# Editing a minibinder against a ribosomal-protein-alanine N-acetyltransferase

A phenylalanine sat on a helix at the surface of the target, a ribosomal-protein-alanine N-acetyltransferase from Streptosporangiales, with acidic and basic residues close by. The starting design, a 65-residue minibinder, lay against this helix and extended toward neighboring loops and strands. All structures here were modeled, and their effects on binding are estimates that no experiment has tested.

Target sequence: MVNDGAGTARVVLRRVGVGDEEEFVRLARVSAGSHHPWMSLPVTGEDFRFYLGRFADPLAAEGLLVCVRETGVIAGHISINSIIRGRFQNGSLAYAAFAPSAGRGYMSEGLGLVLRYAFEELRLHRLEAQIQPGNHDSIRLVRRHGFRYEGLAPELLFIDGAWRDHERWAITSGMVEGVAGEPHPTLPVR

Starting binder: MDYKKFFLDLKREDPLFALTILNFFLRENGLDYNLSEKDLDKLYEFAYRIYQKYPDKYYSMFYGA

Modelled complex:
């Protein structure tokens, strides 16, 4: 998973790995103020190595980095969690922009690449984002990419000491312009 | 403390978190899934300590947006 093949995109995607510890932790530390209270990323090396355990099986979850094409600088992190195949073909997104690269549109471009990757390469049918209502930047991001608001889920997730309300946003492959093919919901021998 | 029982309860309650801890343990110790009984005992105690270190605020690393 890399470069979109066109060569004009300002960002590329790659999987987060052990070699990213130093840069990731530094960026998470300087970005913690902008991530709070919506999410936390690991801010120590040990926390990062613990966090990578989530992505040891890419069939269950994928941890991706949005990197600036020209410099290789990590601009953001997008994960696809709780991947369930069969008749669901769904993944749940989590994401955070890193402050030094914020405001340049990189995360929006990165999300566009993730949508294409998820629907064309992973052959998922649907992606979800659960977003706390006060997280206006996150809501604007997914709305810009054509996610549909599906409703408010009161007390959806236990985060930071309480059951937190979330807005449910989702997108399916047919809603993304230019995505090739339709995912198949059945086993390979179909 | 019955660390084995704790880990089995954690696996039932939050299998993804339990799996994340296991993968972390394996990497930190240079081990694979073919664990000896001694390494399993170490895993169980390790899991308890990691679980206590990562309270609710760290769940947003796995579920937040």
């Amino acid at each position: 998973m890399v470069n979109d093949g066109a060569g004009t995109a300002r960002v590329v995607l790659r999987r987060v790995g052990v070699g990213d510890e130093e840069e990731f932790v530094r960026l998470a530390r300087v970005s913690a103020g902008s991530h709070h209270p919506w999410m936390s990323l690991p801010v120590t090396g040990e926390d990062f190595r613990f966090y990578l355990g989530r992505f040891a099986d890419p069939l269950a979850a994928e941890g991706l980095l949005v990197c600036v094409r020209e410099t290789g600088v990590i601009a953001g992190h997008i994960s696809i969690n709780s991947i369930i195949r069969g008749r669901f073909q769904n993944g749940s997104l989590a994401y955070a922009a890193f402050a030094p690269s914020a405001g340049r549109g990189y995360m929006s471009e990165g999300l566009g690449l993730v949508l294409r990757y998820a629907f064309e390469e992973l052959r998922l049918h649907r992606l979800e984002a659960q977003i706390q209502p006060g997280n206006h930047d996150s809501i604007r991001l997914v709305r810009r990419h054509g996610f549909r608001y599906e409703g408010l889920a009161p007390e959806l997730l236990f985060i930071d000491g309480a059951w937190r309300d979330h807005e449910r946003w989702a997108i399916t492959s047919g809603m993304v312009e230019g995505v090739a093919g339709e995912p198949h919901p059945t086993l390979p021998v179909r | 403390m019955d660390y084995k029982k704790f880990f089995l309860d954690l696996k039932r309650e939050d299998p993804l978190f339990a799996l994340t801890i296991l993968n972390f343990f394996l990497r930190e110790n240079g081990l694979d899934y073919n664990l000896s009984e001694k390494d399993l005992d170490k895993l169980y105690e390790f899991a308890y300590r990691i679980y206590q270190k990562y309270p609710d605020k760290y769940y947003s690393m796995f579920y937040g947006a």

The binder's second and third helices surrounded that phenylalanine, target F50, while its C-terminal tail reached target Y95 and N135. Each candidate was made from, and compared with, the best design so far, called the parent.

## 1. L16D and M61F

For L16D with M61F, the predicted effect on binding was favorable. Binder M61 had rested against target L41, P42 and Y51, and F61 kept these contacts while adding target S40. A broad ring plausibly suited this largely nonpolar patch. Binder D16 only grazed target R54, against which the leucine had lain. Neither edit was tested alone, and both were carried forward.

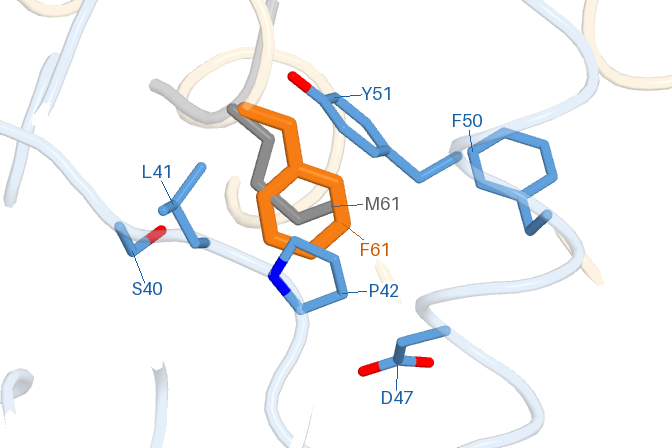
M61F beside target S40, L41, P42 and Y51, with the old side chain gray, the new one orange and target residues blue. Each close-up shows one of several predicted models, with close polar atoms joined by dashes; the text goes by what most predictions agree on, which may be fewer bonds.

## 2. F24Y, E28S and Y58W

Where F24Y, E28S and Y58W were made, predicted affinity fell sharply. In the parent, binder F24 lay against target R49 and F50, binder E28 formed a salt bridge with target R49, and binder Y58 touched target F50. The candidate could not be placed reliably. Losing the charge pair or crowding F50 with larger rings could each have contributed. The parent stayed.

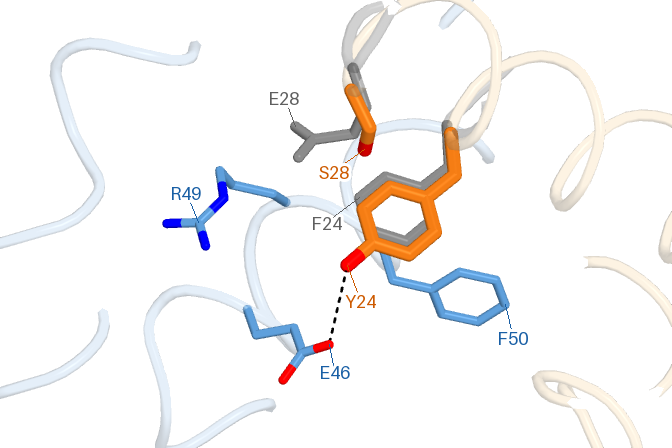
F24Y and E28S with target E46, R49 and F50.

## 3. D16M and F61S

As a result of D16M and F61S, computed affinity decreased greatly, and the edits were dropped. No dependable binding arrangement emerged. Binder D16 had made little contact, whereas F61 had covered target S40, L41, P42 and Y51. The likelier cause was therefore the small, polar serine leaving that patch bare.

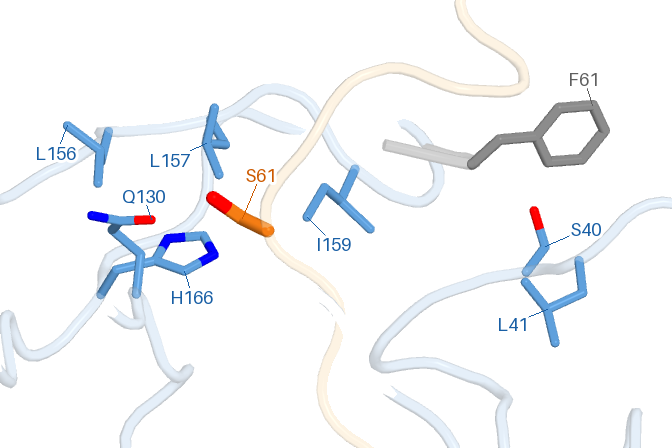
F61S, with the candidate laid onto the parent's pose, near target S40, L41 and L157.

## 4. T20E and F24K

The T20E, F24K candidate was expected to bind far more weakly than the parent and was discarded. Binder T20 had fitted against target F50, G53 and R54, and binder F24 against target R49 and F50. The model found no convincing placement for the candidate. Charged groups are costly to shield from water, so putting them around an aromatic ring probably hurt.

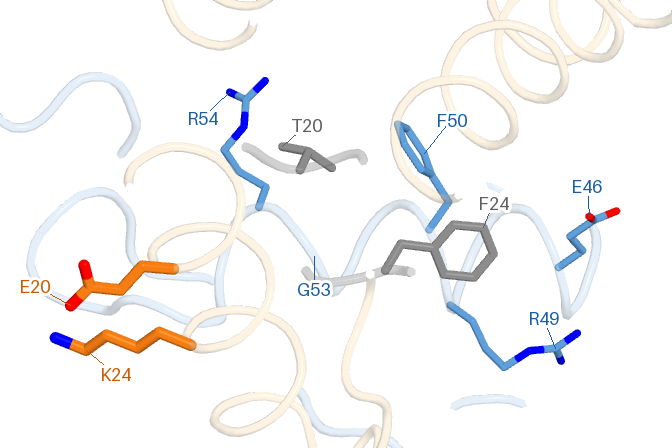
T20E and F24K, with the candidate laid onto the parent's pose, near target R49, F50, G53 and R54.

## 5. R27M, F61M and G64S

Judged against the parent, the candidate with R27M, F61M and G64S had a firmer predicted hold. Binder position 27 traded target V18 for L52, a reasonable partner for methionine. Binder M61 kept target S40, L41 and Y51 but lost P42.

In the tail, G64's backbone hydrogen bond to target Y95 gave way to a bond from S64 to target H166. Binder Y63 also gained a hydrogen bond to target R54, and binder A65 a backbone bond to target Q130. Better tail anchoring may have helped, and all three edits were kept.

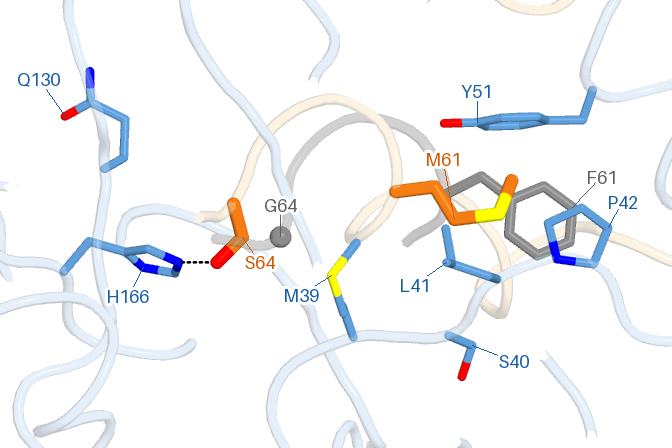
F61M and G64S with target S40, L41, P42, Y51 and H166.

## 6. F17Y, R49L and I50L

In simulations of the complex, the F17Y, R49L and I50L candidate was predicted to bind less favorably than the parent, which was retained. Binder positions 17 and 50 still touched target F50. However, leucine could not replace the salt bridge from binder R49 to target E46, and the one from binder K53 to target D47 also vanished. Weaker pairing with these acids was one possible cause, though a changed fit around F50 was another.

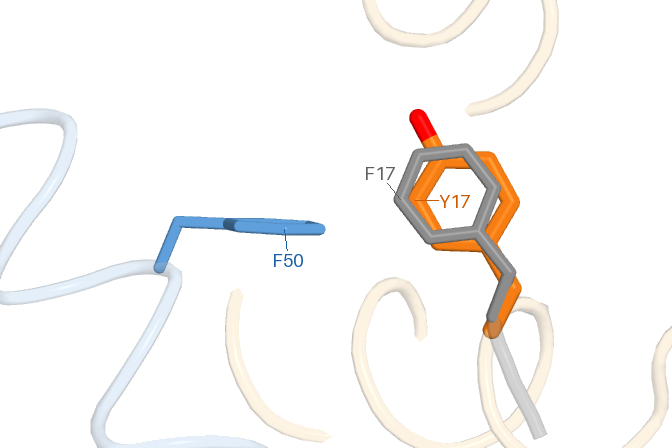
F17Y beside target F50.

## 7. Y54F and S64Q

For Y54F with S64Q, the binding prediction was favorable, and this became the parent. Binder Q64 kept serine's hydrogen bond to target H166, added one to Q132, touched I159 and bonded to Y95 through its backbone. Glutamine's longer reach and its amide, both donor and acceptor, seemed to suit this polar region.

Binder F54, lacking a hydroxyl, lost target D47 but stayed against F50, while binder Y58 gained target S40, L41 and P42. The salt bridge between binder R49 and target E46 disappeared, so a gain was possible without it.

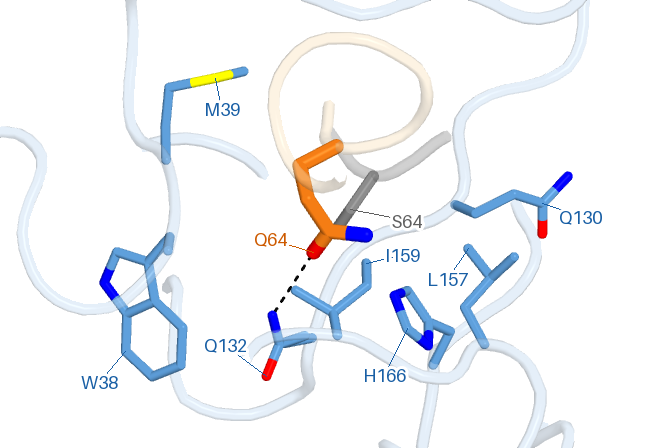
S64Q with target Q132, I159 and H166.

## 8. E13R and Q64G

Where E13R and Q64G were made, modeled affinity dropped steeply, and the parent stood. Binder position 13 had no lasting contact with the target in either form. G64 kept the backbone bond to target Y95 but lost Q132, I159 and H166. Removing the side chain, and making the tail more flexible, probably outweighed a new salt bridge from binder D16 to target R54.

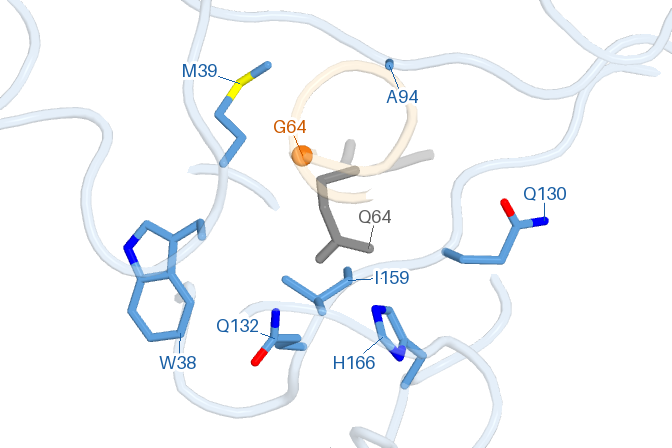
Q64G with target Q132, I159 and H166.

## 9. L19K, Y33K and D39E

As a result of L19K, Y33K and D39E, predicted affinity increased, and all three were carried forward. None of the old side chains had engaged the target consistently. Afterward, binder K19 just brushed the oppositely charged target D57, while binder K33 and E39 still made no persistent contact. The contacts did not explain this gain.

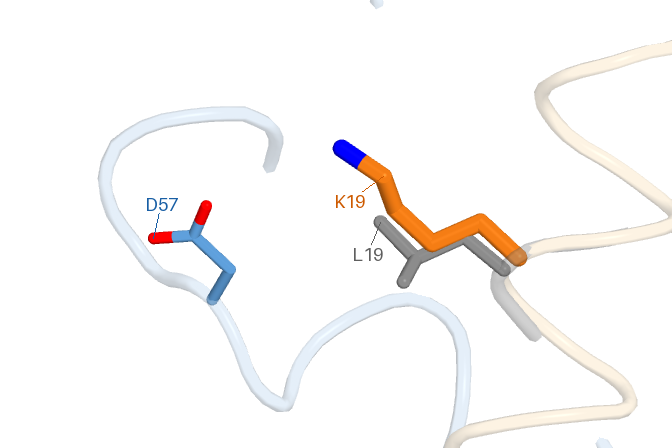
L19K near target D57.

## 10. F54Y, P55Q and M61F

The F54Y, P55Q and M61F candidate was expected to bind more strongly than the parent and replaced it. Binder Y54 hydrogen-bonded to both the side chain and backbone of target D47 while staying against F50. Binder F61 added target S40 and F50 to methionine's contacts with L41, P42 and Y51. Binder position 55 remained uninvolved.

Salt bridges also formed from binder D16 to target R54 and from binder K57 to target D47. Binder positions 54 and 61 had now each changed in both directions within improved candidates, so their best occupants may have depended on the accompanying edits.

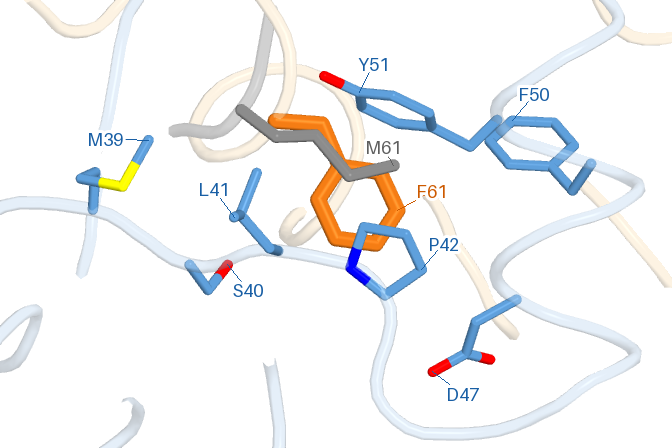
M61F with target S40, L41, P42, F50 and Y51.

## 11. S60A and A65V

Judged against the parent, the S60A, A65V candidate had a looser modeled hold and was set aside. Binder S60 had hydrogen-bonded to the side chain and backbone of target S40, which alanine hardly reached. Binder V65 kept target Y95, N135 and S138 and traded A129 for A94 and I131, but lost the backbone bond to Q130. The added nonpolar contact apparently did not repay the missing hydrogen bonds.

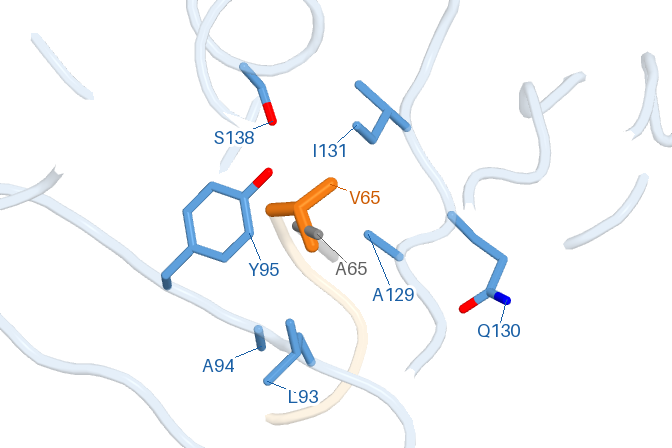
A65V with target A94, Y95, A129, Q130 and I131.

## 12. F17K, F24M and Y58K

In simulations, the F17K, F24M and Y58K candidate was predicted to bind far less favorably than the parent and was not kept. All three original binder rings had touched target F50, and Y58 had also hydrogen-bonded to target R54. The candidate had no trustworthy docked structure. Swapping the rings for flexible chains, two of them charged, probably dismantled the enclosure around F50.

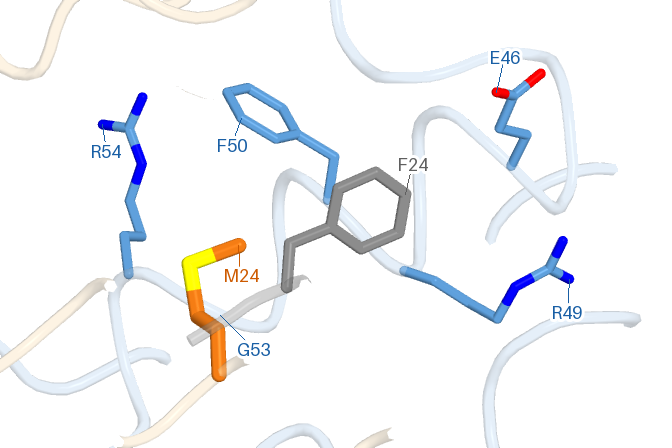
F24M with target E46, R49 and F50.

## 13. D16S, N23H and S60Y

For D16S, N23H and S60Y together, the predicted effect was strongly unfavorable, leaving the parent in place. Binder S16 reduced the salt bridge with target R54 to a hydrogen bond. Binder H23 still touched target G53 and A56 but lost asparagine's bond to the G53 backbone. Binder Y60 gave up the hydrogen bonds to target S40, bonding instead to the P37 backbone and spreading across W38, M39, S40, I159 and D160. That wider contact seemingly could not replace the original polar pairings.

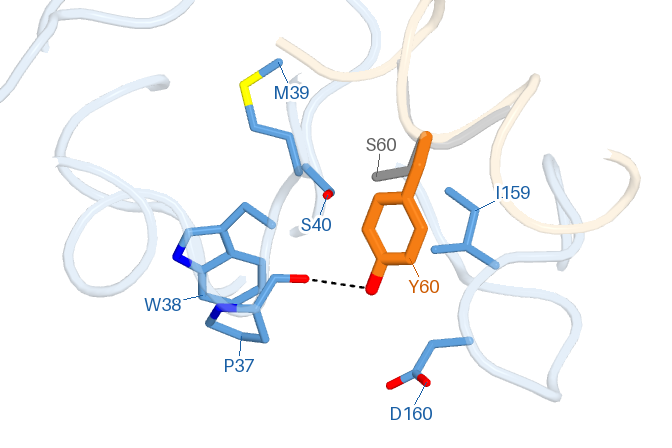
S60Y with target P37, W38, M39, S40, I159 and D160.

## 14. Y59M, F61D and A65I

Where Y59M, F61D and A65I were made, computed affinity plunged, and the parent was retained. The binder shifted on the target, and its position 59 moved from target L157 to F50. Binder D61 abandoned the nonpolar patch, only skimming target R54 and A94, much as one would expect of a short, charged side chain. Binder I65 made just a backbone bond to target Y95, losing alanine's bonds to Q130, N135 and S138, perhaps because of its bulk.

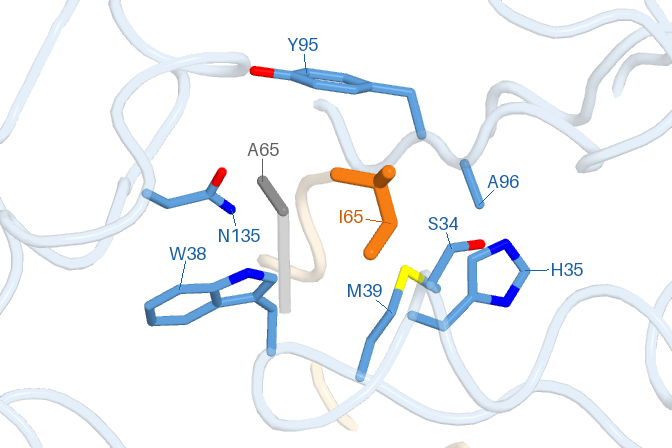
A65I, with the old binder laid onto the new pose, near target W38, Y95 and N135.

## 15. E28Y, F62W and Q64S

As a result of E28Y, F62W and Q64S, predicted affinity decreased markedly, and the edits were rejected. Binder Y28 lost the salt bridge to target R49. Binder W62 still touched target Y51 and R54, but lost F55 and the backbone hydrogen bond to N81. Binder S64 kept target H166 while losing Q132, M39 and I159. This agreed with the earlier hint that glutamine suited position 64 better than serine, though any of these losses could have mattered.

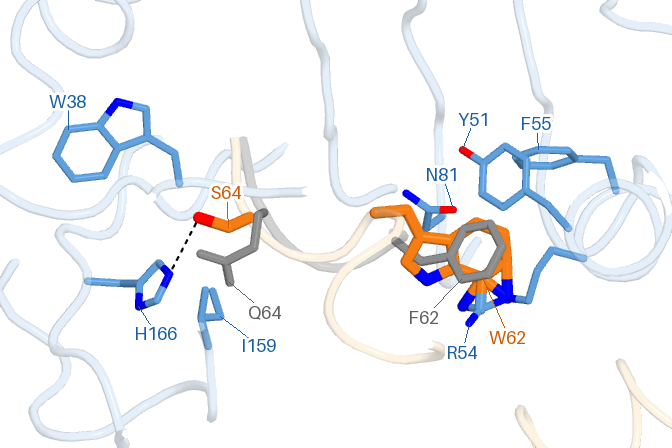
Q64S and F62W with target Y51, R54, F55, N81, I159 and H166.

## 16. T20Q, Y58H and Q64R

The T20Q, Y58H and Q64R candidate was expected to bind much more weakly than the parent and was discarded. The binder again moved. Its Q20 kept threonine's neighbors and added a hydrogen bond to the target F50 backbone, but its H58 left target F50 and R54 for a backbone bond to S40. Binder R64 left target Q132 and H166 for S34 and W38, suggesting that arginine fitted glutamine's niche poorly.

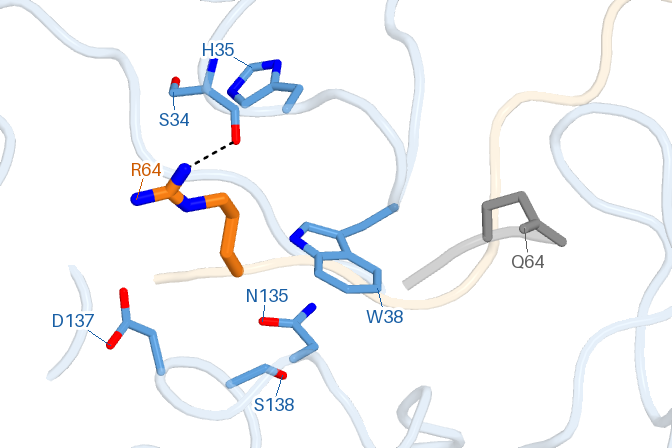
Q64R, with the old binder laid onto the new pose, near target S34, H35 and W38.

## What the target wants from a binder

Candidate 10 was the best design, with far better predicted binding than the start and a confidently modeled interface. It carried L16D, L19K, R27M, Y33K, D39E, P55Q, M61F and G64Q.

Final binder: MDYKKFFLDLKREDPDFAKTILNFFLMENGLDKNLSEKELDKLYEFAYRIYQKYQDKYYSFFYQA

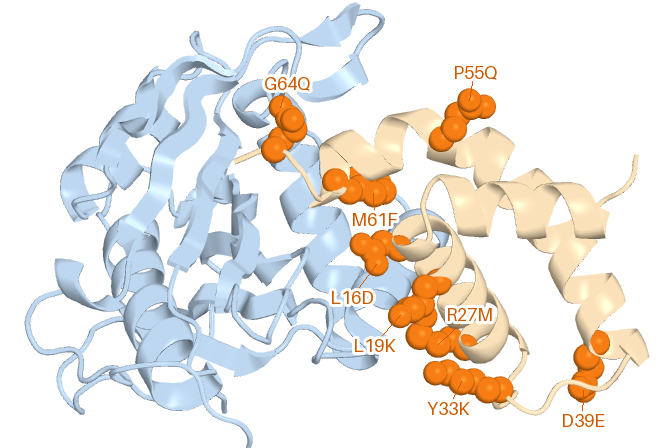
The final complex, with the target pale blue, the binder pale orange and side chains that differ from the start as orange spheres.

Because edits always came in groups, preferences at single positions remained inferences. The predictions favored a largely aromatic enclosure for target F50, built from binder F17, T20, F24, I50, Y54, Y58 and F61. Position 61 called for a large nonpolar side chain, phenylalanine or methionine, over target L41 and Y51, with binder F62 alongside.

Around this core, they favored matched charges: binder D16 and E28 facing target R54 and R49, and binder R49, K53 and K57 facing target E46 and D47. They also favored well-sized polar groups, with binder N23 at the target G53 backbone, S60 at target S40, and Q64 between target Q132 and H166. A small alanine at binder position 65 accompanied backbone bonds to target Q130, N135 and S138.

The changes to avoid, by these predictions, were charges at binder positions 17, 20, 24 and 58, small polar or acidic residues at 61, extra bulk at 60, 62 or 65, and replacing the glutamine at 64.